Designing a minibinder against a DUF3231 family protein

A binder at this site must fit a chemically mixed surface, where helices and loops present aromatic and aliphatic side chains among polar groups, charges and exposed backbone. The target is a DUF3231 family protein from Bacillaceae, possibly a single domain of it, and the binder is a helical protein of 92 residues. All structures and binding outcomes here come from computation, and none has been measured.

Target sequence: MENKHNHVMLTSSKLSYLWTTYLSDSMSICIFKHFLQHIEDEEIKAIVTFAMQSSEKHINFIREIYSKEDIQIPQGFTEADINLKAKRLFSDVFYLQYIKNMSKGGLVTYGRVIQNIYRQDILTFFNTCLMQTIELNTKVTNLLLEKGIALRPPTIPYPKK

Starting binder: GVADFVSQIVYHVLIMALISAGDDREDVKAALREKRAIYRDLVRRHGEPDVRDEVLRELDRAFDEVERDLDRLSPDEIADRVRRFRERQRDR

The two are predicted to dock like this:
Amino acid sequence: MENKHNHVMLTSSKLSYLWTTYLSDSMSICIFKHFLQHIEDEEIKAIVTFAMQSSEKHINFIREIYSKEDIQIPQGFTEADINLKAKRLFSDVFYLQYIKNMSKGGLVTYGRVIQNIYRQDILTFFNTCLMQTIELNTKVTNLLLEKGIALRPPTIPYPKK
Amino acid sequence: GVADFVSQIVYHVLIMALISAGDDREDVKAALREKRAIYRDLVRRHGEPDVRDEVLRELDRAFDEVERDLDRLSPDEIADRVRRFRERQRDR
Repeated sequence: MENKHNHVMLTSSKLSYLWTTYLSDSMSICIFKHFLQHIEDEEIKAIVTFAMQSSEKHINFIREIYSKEDIQIPQGFTEADINLKAKRLFSDVFYLQYIKNMSKGGLVTYGRVIQNIYRQDILTFFNTCLMQTIELNTKVTNLLLEKGIALRPPTIPYPKK
Repeated sequence: GVADFVSQIVYHVLIMALISAGDDREDVKAALREKRAIYRDLVRRHGEPDVRDEVLRELDRAFDEVERDLDRLSPDEIADRVRRFRERQRDR
């Protein structure tokens, strides 16, 4: 029974999450394609590739949801936004740490988002995003440990006083 | 160049913070401050020597811009600005 006017009103919370996630995932794909131009370490390259493929799956699913809801698919970021000629800015370790920090943020983000979602198809999507982020975080953490890089606890101190 | 790519990273951080904190501007600002500190440290440790100082300057500039926008703009206006950021880069 709801029409386009009511549909727009419903975008203020749950579709805003989808819209913002689409922008984030489409932008991260562009960033990761730039990273892949410069990464020499094959193990780090594999992790960045996994992260990029996860983002690709996310935007495809969001497109499917928008199509079902008869909502205009966001323009987002595309291959035209990839800086393919940018020079190497960082060592390969930076890219691994970048992904580590993204996955930490993603775990918190998706954990918070799913607490407030009651529409099953949207909940299923964000549950999938959370599960993929857990897998990514595990892969990154294991590689950081293997390379002797993840030796420090988080900057948050142990609880005292 | 460097400025454009660093801005792309910082706006990506903003998009992630908007998702996690929703409409609470103070939570978004706190997330951005935490991320700025993390990325400054990463650039200091892992930035290529010939560009590290430039990347640090552009990082601070981009974060300053985003924090000012949070003080003035609604989440929808910020999302629109992020989308239009892409179009500005094409025209340059």

Each variant makes one substitution in the reference, the best design so far, which is initially the starting binder.

1. Problem: In the binder's first helix, Phe5 packs against the target's Ile31, His34, Phe35 and Leu89. What happens with isoleucine in place of Phe5?

Solution: The variant comes out ahead in the prediction and becomes the reference. Ile5 keeps target His34 and Leu89 and trades the other partners for Ala86. Nearby, binder Asp4 gains a hydrogen bond to target Asn83, and binder Ile9 reaches target Phe90. A smaller hydrophobic side chain may let the helix settle more comfortably against this loop.

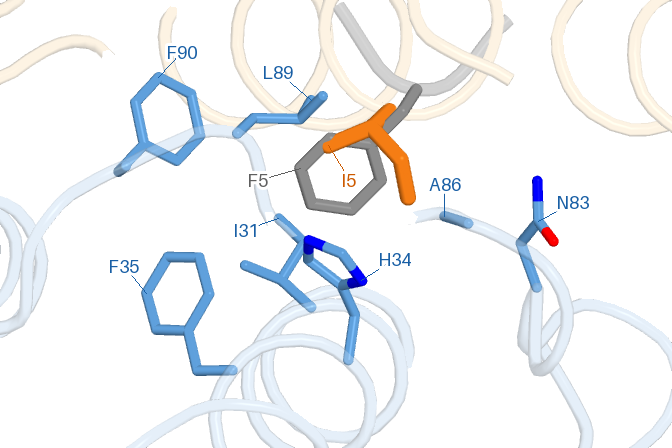
Isoleucine in place of binder Phe5, near target His34, Ala86 and Leu89, with the old side chain gray, the new one orange and target residues blue. These views use one predicted model apiece and draw its polar contacts as dashes; the text goes by what most predictions agree on, which may be fewer bonds.

2. Problem: Binder Ala79, in the fourth helix, rests against target Phe77. How does arginine in place of Ala79 fare?

Solution: Predicted affinity holds about level, and the reference stays. Arg79 lies against target Trp19 instead, while binder Pro75 loses its contact with that ring. The longer side chain seems to exchange contacts without a net benefit.

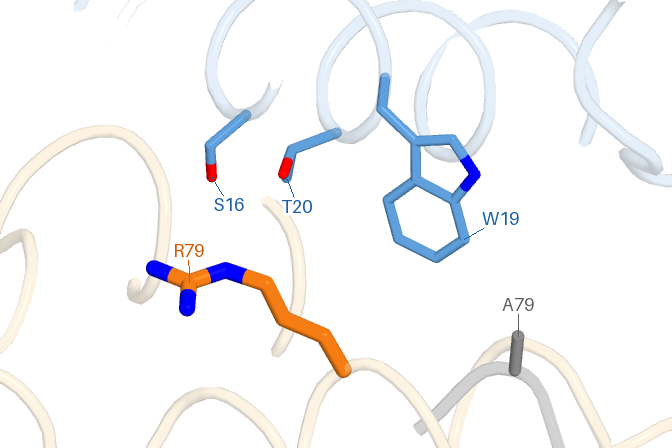
Arginine in place of binder Ala79 near target Trp19 and Thr20, with the old binder laid onto the new pose.

3. Problem: Leu42, in the binder's second helix, packs against target Phe94 and Gln97. What follows from aspartate in place of Leu42?

Solution: The variant is expected to be a far weaker binder and is dropped. It cannot be placed reliably on the target, so its contacts are unknown. A short, charged side chain probably fails to cover the phenylalanine ring and would be costly to bury there.

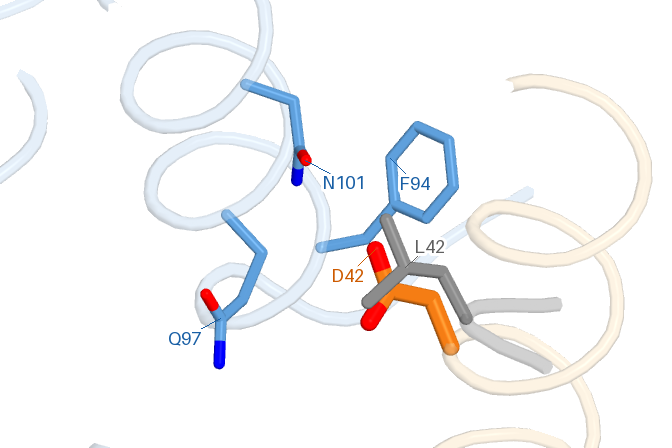
Aspartate in place of binder Leu42 near target Phe94, Gln97 and Asn101, with the variant laid onto the earlier design's pose.

4. Problem: Ile78, in the binder's fourth helix, only grazes target Met27. What does valine in place of Ile78 do?

Solution: The prediction is essentially unchanged, so isoleucine remains. Val78 brushes target Met27 and Phe77. With such light contact, the missing carbon apparently matters little.

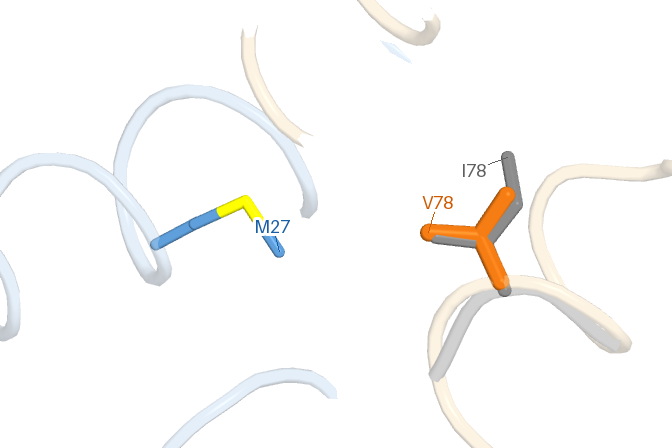
Valine in place of binder Ile78, beside target Met27.

5. Problem: Arg86, in the binder's fourth helix, lies against target Asp81 and hydrogen-bonds to its backbone. What is the effect of tyrosine in place of Arg86?

Solution: Predicted affinity falls sharply, and arginine is kept. Tyr86 packs against target Gly76 and Phe77, leaving Asp81 behind. The contacts that binder Asp4, Ile5 and Ile9 gained with target Asn83, Ala86 and Phe90 disappear too. A flexible, positive hydrogen-bond donor likely suits this acidic spot better than a neutral ring does.

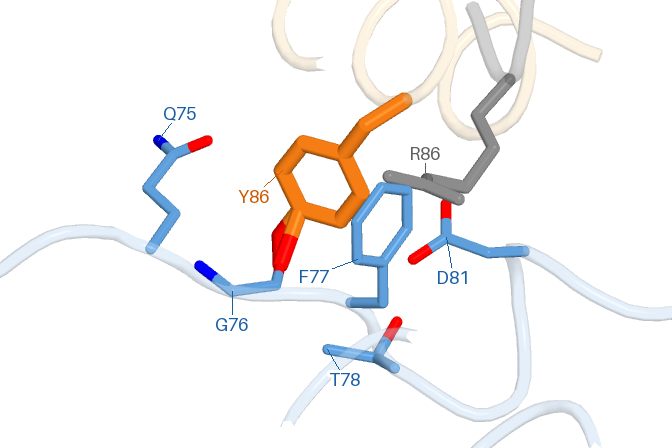
Tyrosine in place of binder Arg86 near target Gly76, Phe77 and Asp81, with the old binder laid onto the new pose.

6. Problem: Ala21, at the end of the binder's first helix, has only a glancing contact with target Arg112. What comes of proline in place of Ala21?

Solution: The variant draws level in the prediction and is not adopted. Pro21 meets target Tyr17. Target Arg112 gains a salt bridge with binder Asp23 but loses its hydrogen bond to the backbone of binder Ser20, so the changes may cancel.

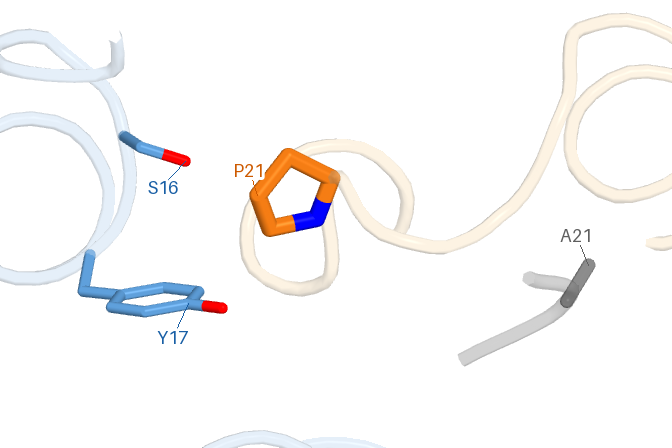
Proline in place of binder Ala21 near target Ser16 and Tyr17, with the old binder laid onto the new pose.

7. Problem: Binder Met16, in the first helix, packs against target Met102. How does phenylalanine in place of Met16 compare?

Solution: Binding is predicted to be much the same, and methionine stays. The ring keeps target Met102 and extends over Gly105 and Gly106. These glycines presumably leave room for it, although filling that room brings no clear gain.

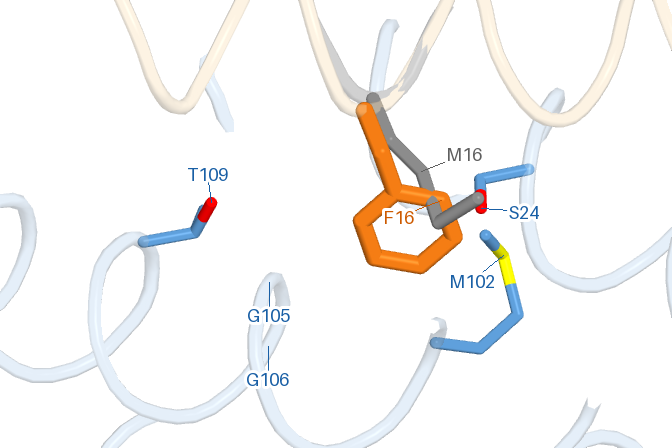
Phenylalanine in place of binder Met16, near target Met102, Gly105 and Gly106.

8. Problem: Arg90, near the end of the binder's fourth helix, has no lasting contact with the target. What happens with glutamate in place of Arg90?

Solution: Predicted affinity hardly moves, and the reference stands. Glu90 also stays clear of the target, which probably explains why reversing the charge matters so little.

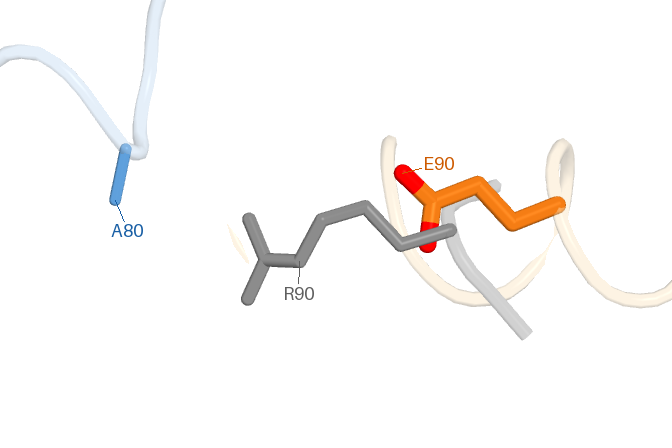
Glutamate in place of binder Arg90, shown with target Ala80.

9. Problem: Binder Arg45, in the second helix, also lacks a consistent partner on the target. What does tyrosine in place of Arg45 bring?

Solution: Neither design comes out ahead in the prediction, so arginine remains. Tyr45 finds no regular partner either. Although it neighbors the interface residue His46 of the binder, its ring appears to have no target surface to cover.

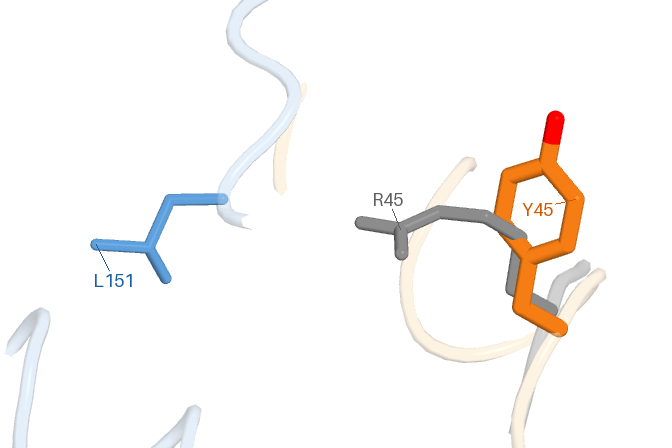
Tyrosine in place of binder Arg45, shown with target Leu151.

10. Problem: Tyr11, in the binder's first helix, just brushes target Met27. How does threonine in place of Tyr11 fare?

Solution: The variant is expected to bind about as well and is not carried forward. Thr11 and binder Gln8 now pack against target Met27, while binder Ile15 lets go of it. Several side chains seem able to cover this methionine interchangeably.

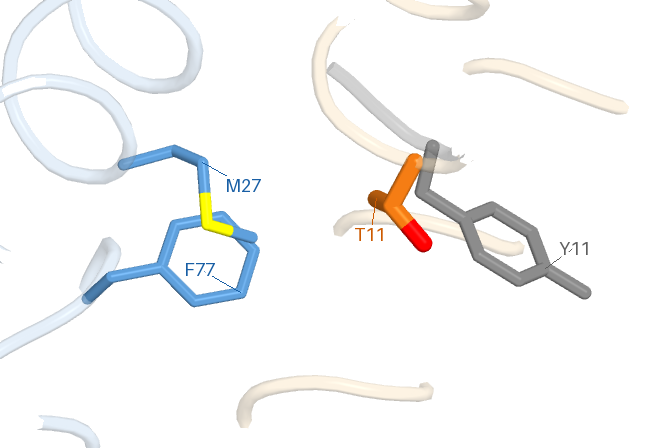
Threonine in place of binder Tyr11, near target Met27 and Phe77.

11. Problem: Asp23, in the loop after the binder's first helix, makes only faint contact with target Leu10. What follows from asparagine in place of Asp23?

Solution: The prediction shows no real difference, and aspartate is retained. Asn23 has no persistent target contact, suggesting that the charge here contributes little.

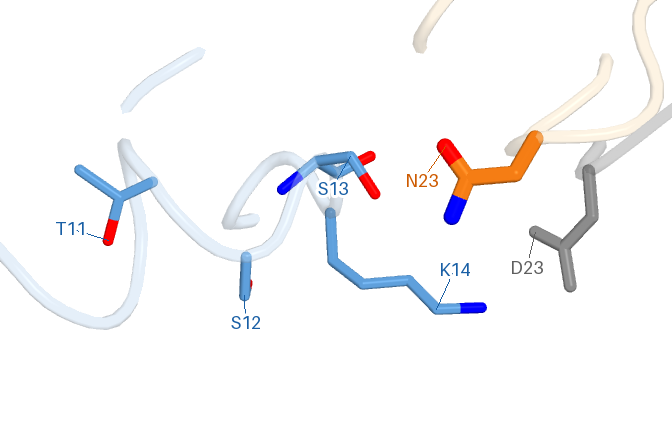
Asparagine in place of binder Asp23, shown with target Thr11, Ser12, Ser13 and Lys14.

12. Problem: Binder Ile19, late in the first helix, packs against target Thr20 and Thr109. What is the effect of leucine in place of Ile19?

Solution: This substitution is predicted to boost binding, and the variant, with Ile5 and Leu19, becomes the reference. Leu19 keeps both threonines and also reaches target Tyr17 and Val113. Binder Met16 now meets target Thr109, and binder Lys35 gains a hydrogen bond to the backbone of target Asn101. Leucine branches farther from the backbone than isoleucine, which may help it fill the space between the target's helices.

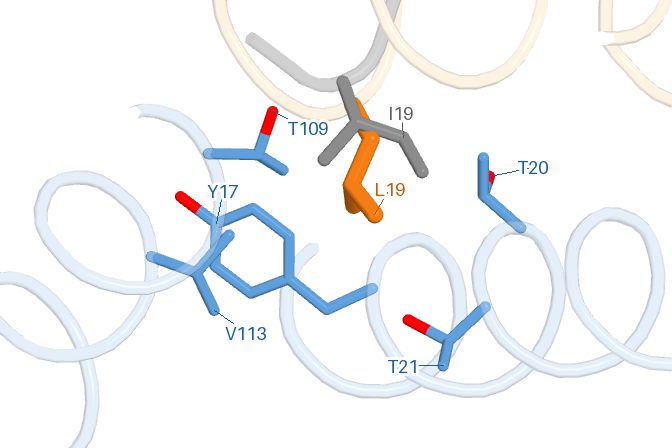
Leucine in place of binder Ile19, among target Tyr17, Thr20, Thr109 and Val113.

13. Problem: Lys35, in the binder's second helix, hydrogen-bonds to both the side chain and the backbone of target Asn101. What does glutamine in place of Lys35 do?

Solution: Predicted affinity is about the same, so lysine stays. Gln35 keeps only the bond to the side chain. A neutral polar group therefore appears sufficient here.

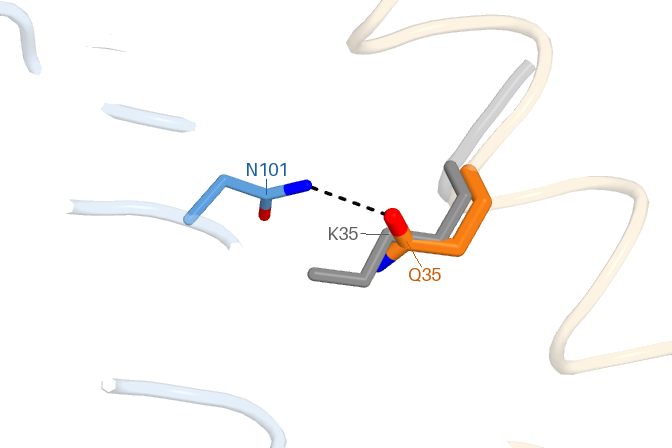
Glutamine in place of binder Lys35, beside target Asn101.

14. Problem: Binder Ala79 still rests against target Phe77. How does arginine in place of Ala79 fare now that Leu19 is present?

Solution: The prediction is again about even, and alanine remains. Arg79 packs against target Trp19 and this time hydrogen-bonds to Thr20. Binder Pro75 once more loses that tryptophan, and binder Tyr11 and Ile15 lose target Met27, which may offset the new bond.

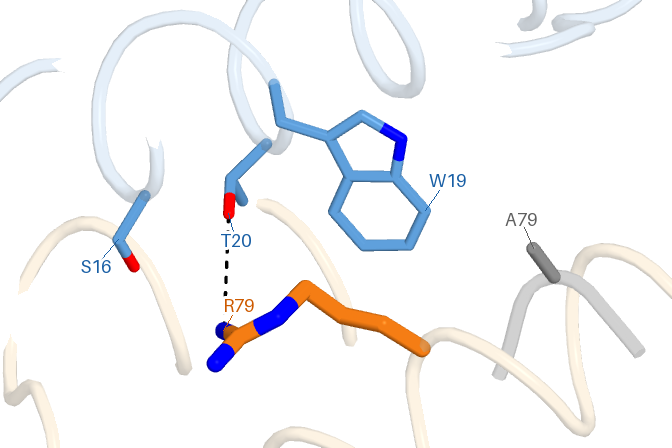
Arginine in place of binder Ala79 near target Ser16, Trp19 and Thr20, with the old binder laid onto the new pose.

15. Problem: Ser20, in the binder's first helix, touches target Thr109 and hydrogen-bonds to target Arg112. What comes of alanine in place of Ser20?

Solution: Expected binding is little changed, and serine is kept. Ala20 holds the threonine contact but loses the hydrogen bond. That bond may be worth little because water can serve the arginine about as well.

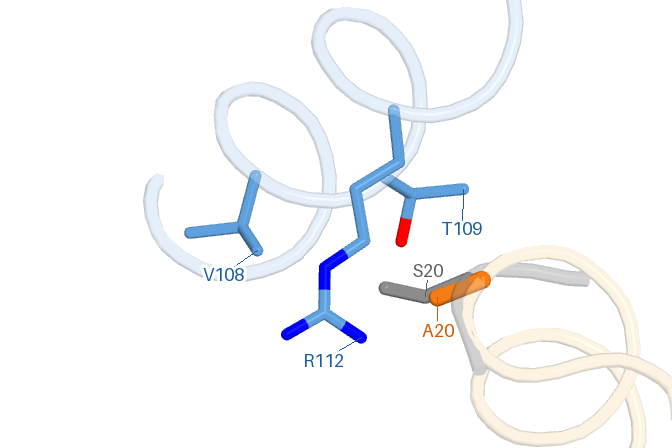
Alanine in place of binder Ser20, near target Thr109 and Arg112.

16. Problem: Ala31, in the binder's second helix, does not regularly touch the target. How does glutamine in place of Ala31 compare?

Solution: The variant ties with the reference in the prediction and is set aside. Gln31 only skims target Arg112, probably too lightly to help.

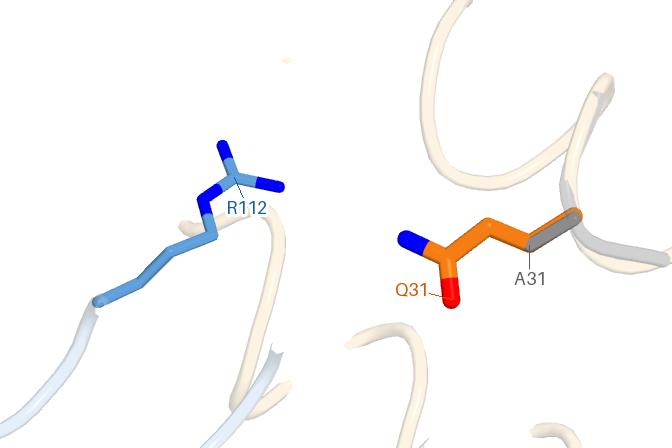
Glutamine in place of binder Ala31, near target Arg112.

17. Problem: Val55, in the binder's third helix, packs against target Phe90. What happens with tryptophan in place of Val55?

Solution: The substitution is predicted to diminish binding greatly, so valine stays. Trp55 touches both target Leu89 and Phe90, but binder Ile5 loses target Ala86, and binder Pro75 and Arg83 lose contacts with target Trp19 and Gly76, respectively. The bulky ring may disturb how the binder sits on the loop, though the contacts alone do not explain so large a drop.

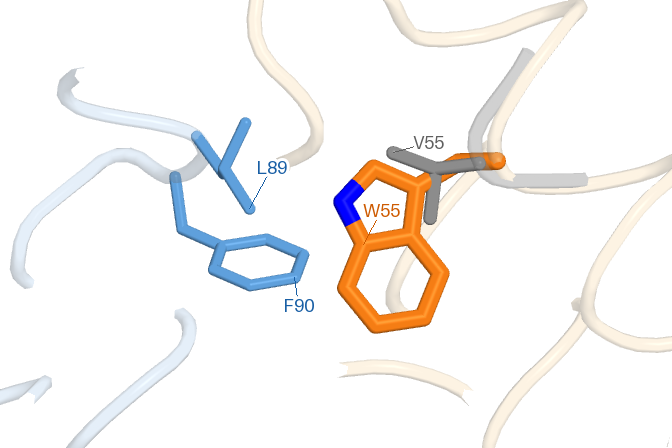
Tryptophan in place of binder Val55, beside target Leu89 and Phe90.

The best design overall carries isoleucine in place of Phe5 and leucine in place of Ile19. It comes out far ahead of the starting binder in the prediction, and its interface is modelled with confidence.

Final binder: GVADIVSQIVYHVLIMALLSAGDDREDVKAALREKRAIYRDLVRRHGEPDVRDEVLRELDRAFDEVERDLDRLSPDEIADRVRRFRERQRDR

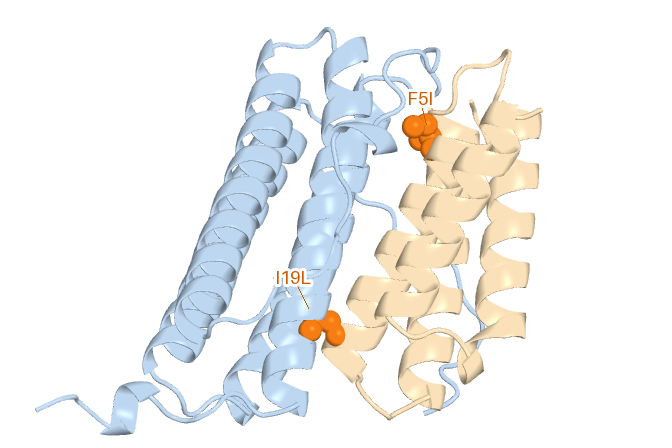
The whole final complex, with the target pale blue, the binder pale orange and the side chains that differ from the start as orange spheres.

The predictions favor hydrophobic side chains of well-matched shape along the binder's first helix: isoleucine at position 5 against target His34, Ala86 and Leu89, and leucine at position 19 among target Tyr17, Thr20, Thr109 and Val113. They also favor keeping binder Leu42 against target Phe94, the compact Val55 against target Phe90, and the positively charged Arg86, which forms a salt bridge with target Asp81 in the final model.

That model also has binder His12 hydrogen-bonding to target Ser24 and Ser28, binder His46 and Glu48 pairing with the backbone of target Ser91 and Leu89, and binder Glu48 and Asp50 forming salt bridges with target Arg88 and Lys87. No variant tests these positions, so their importance is only inferred.

On this evidence, the choices to avoid in the binder are an acidic side chain at position 42, a bulky ring at 55 and an aromatic replacement for Arg86. Elsewhere, an extra contact or hydrogen bond often leaves predicted affinity unchanged, and the gains come from refining hydrophobic side chains already in the interface.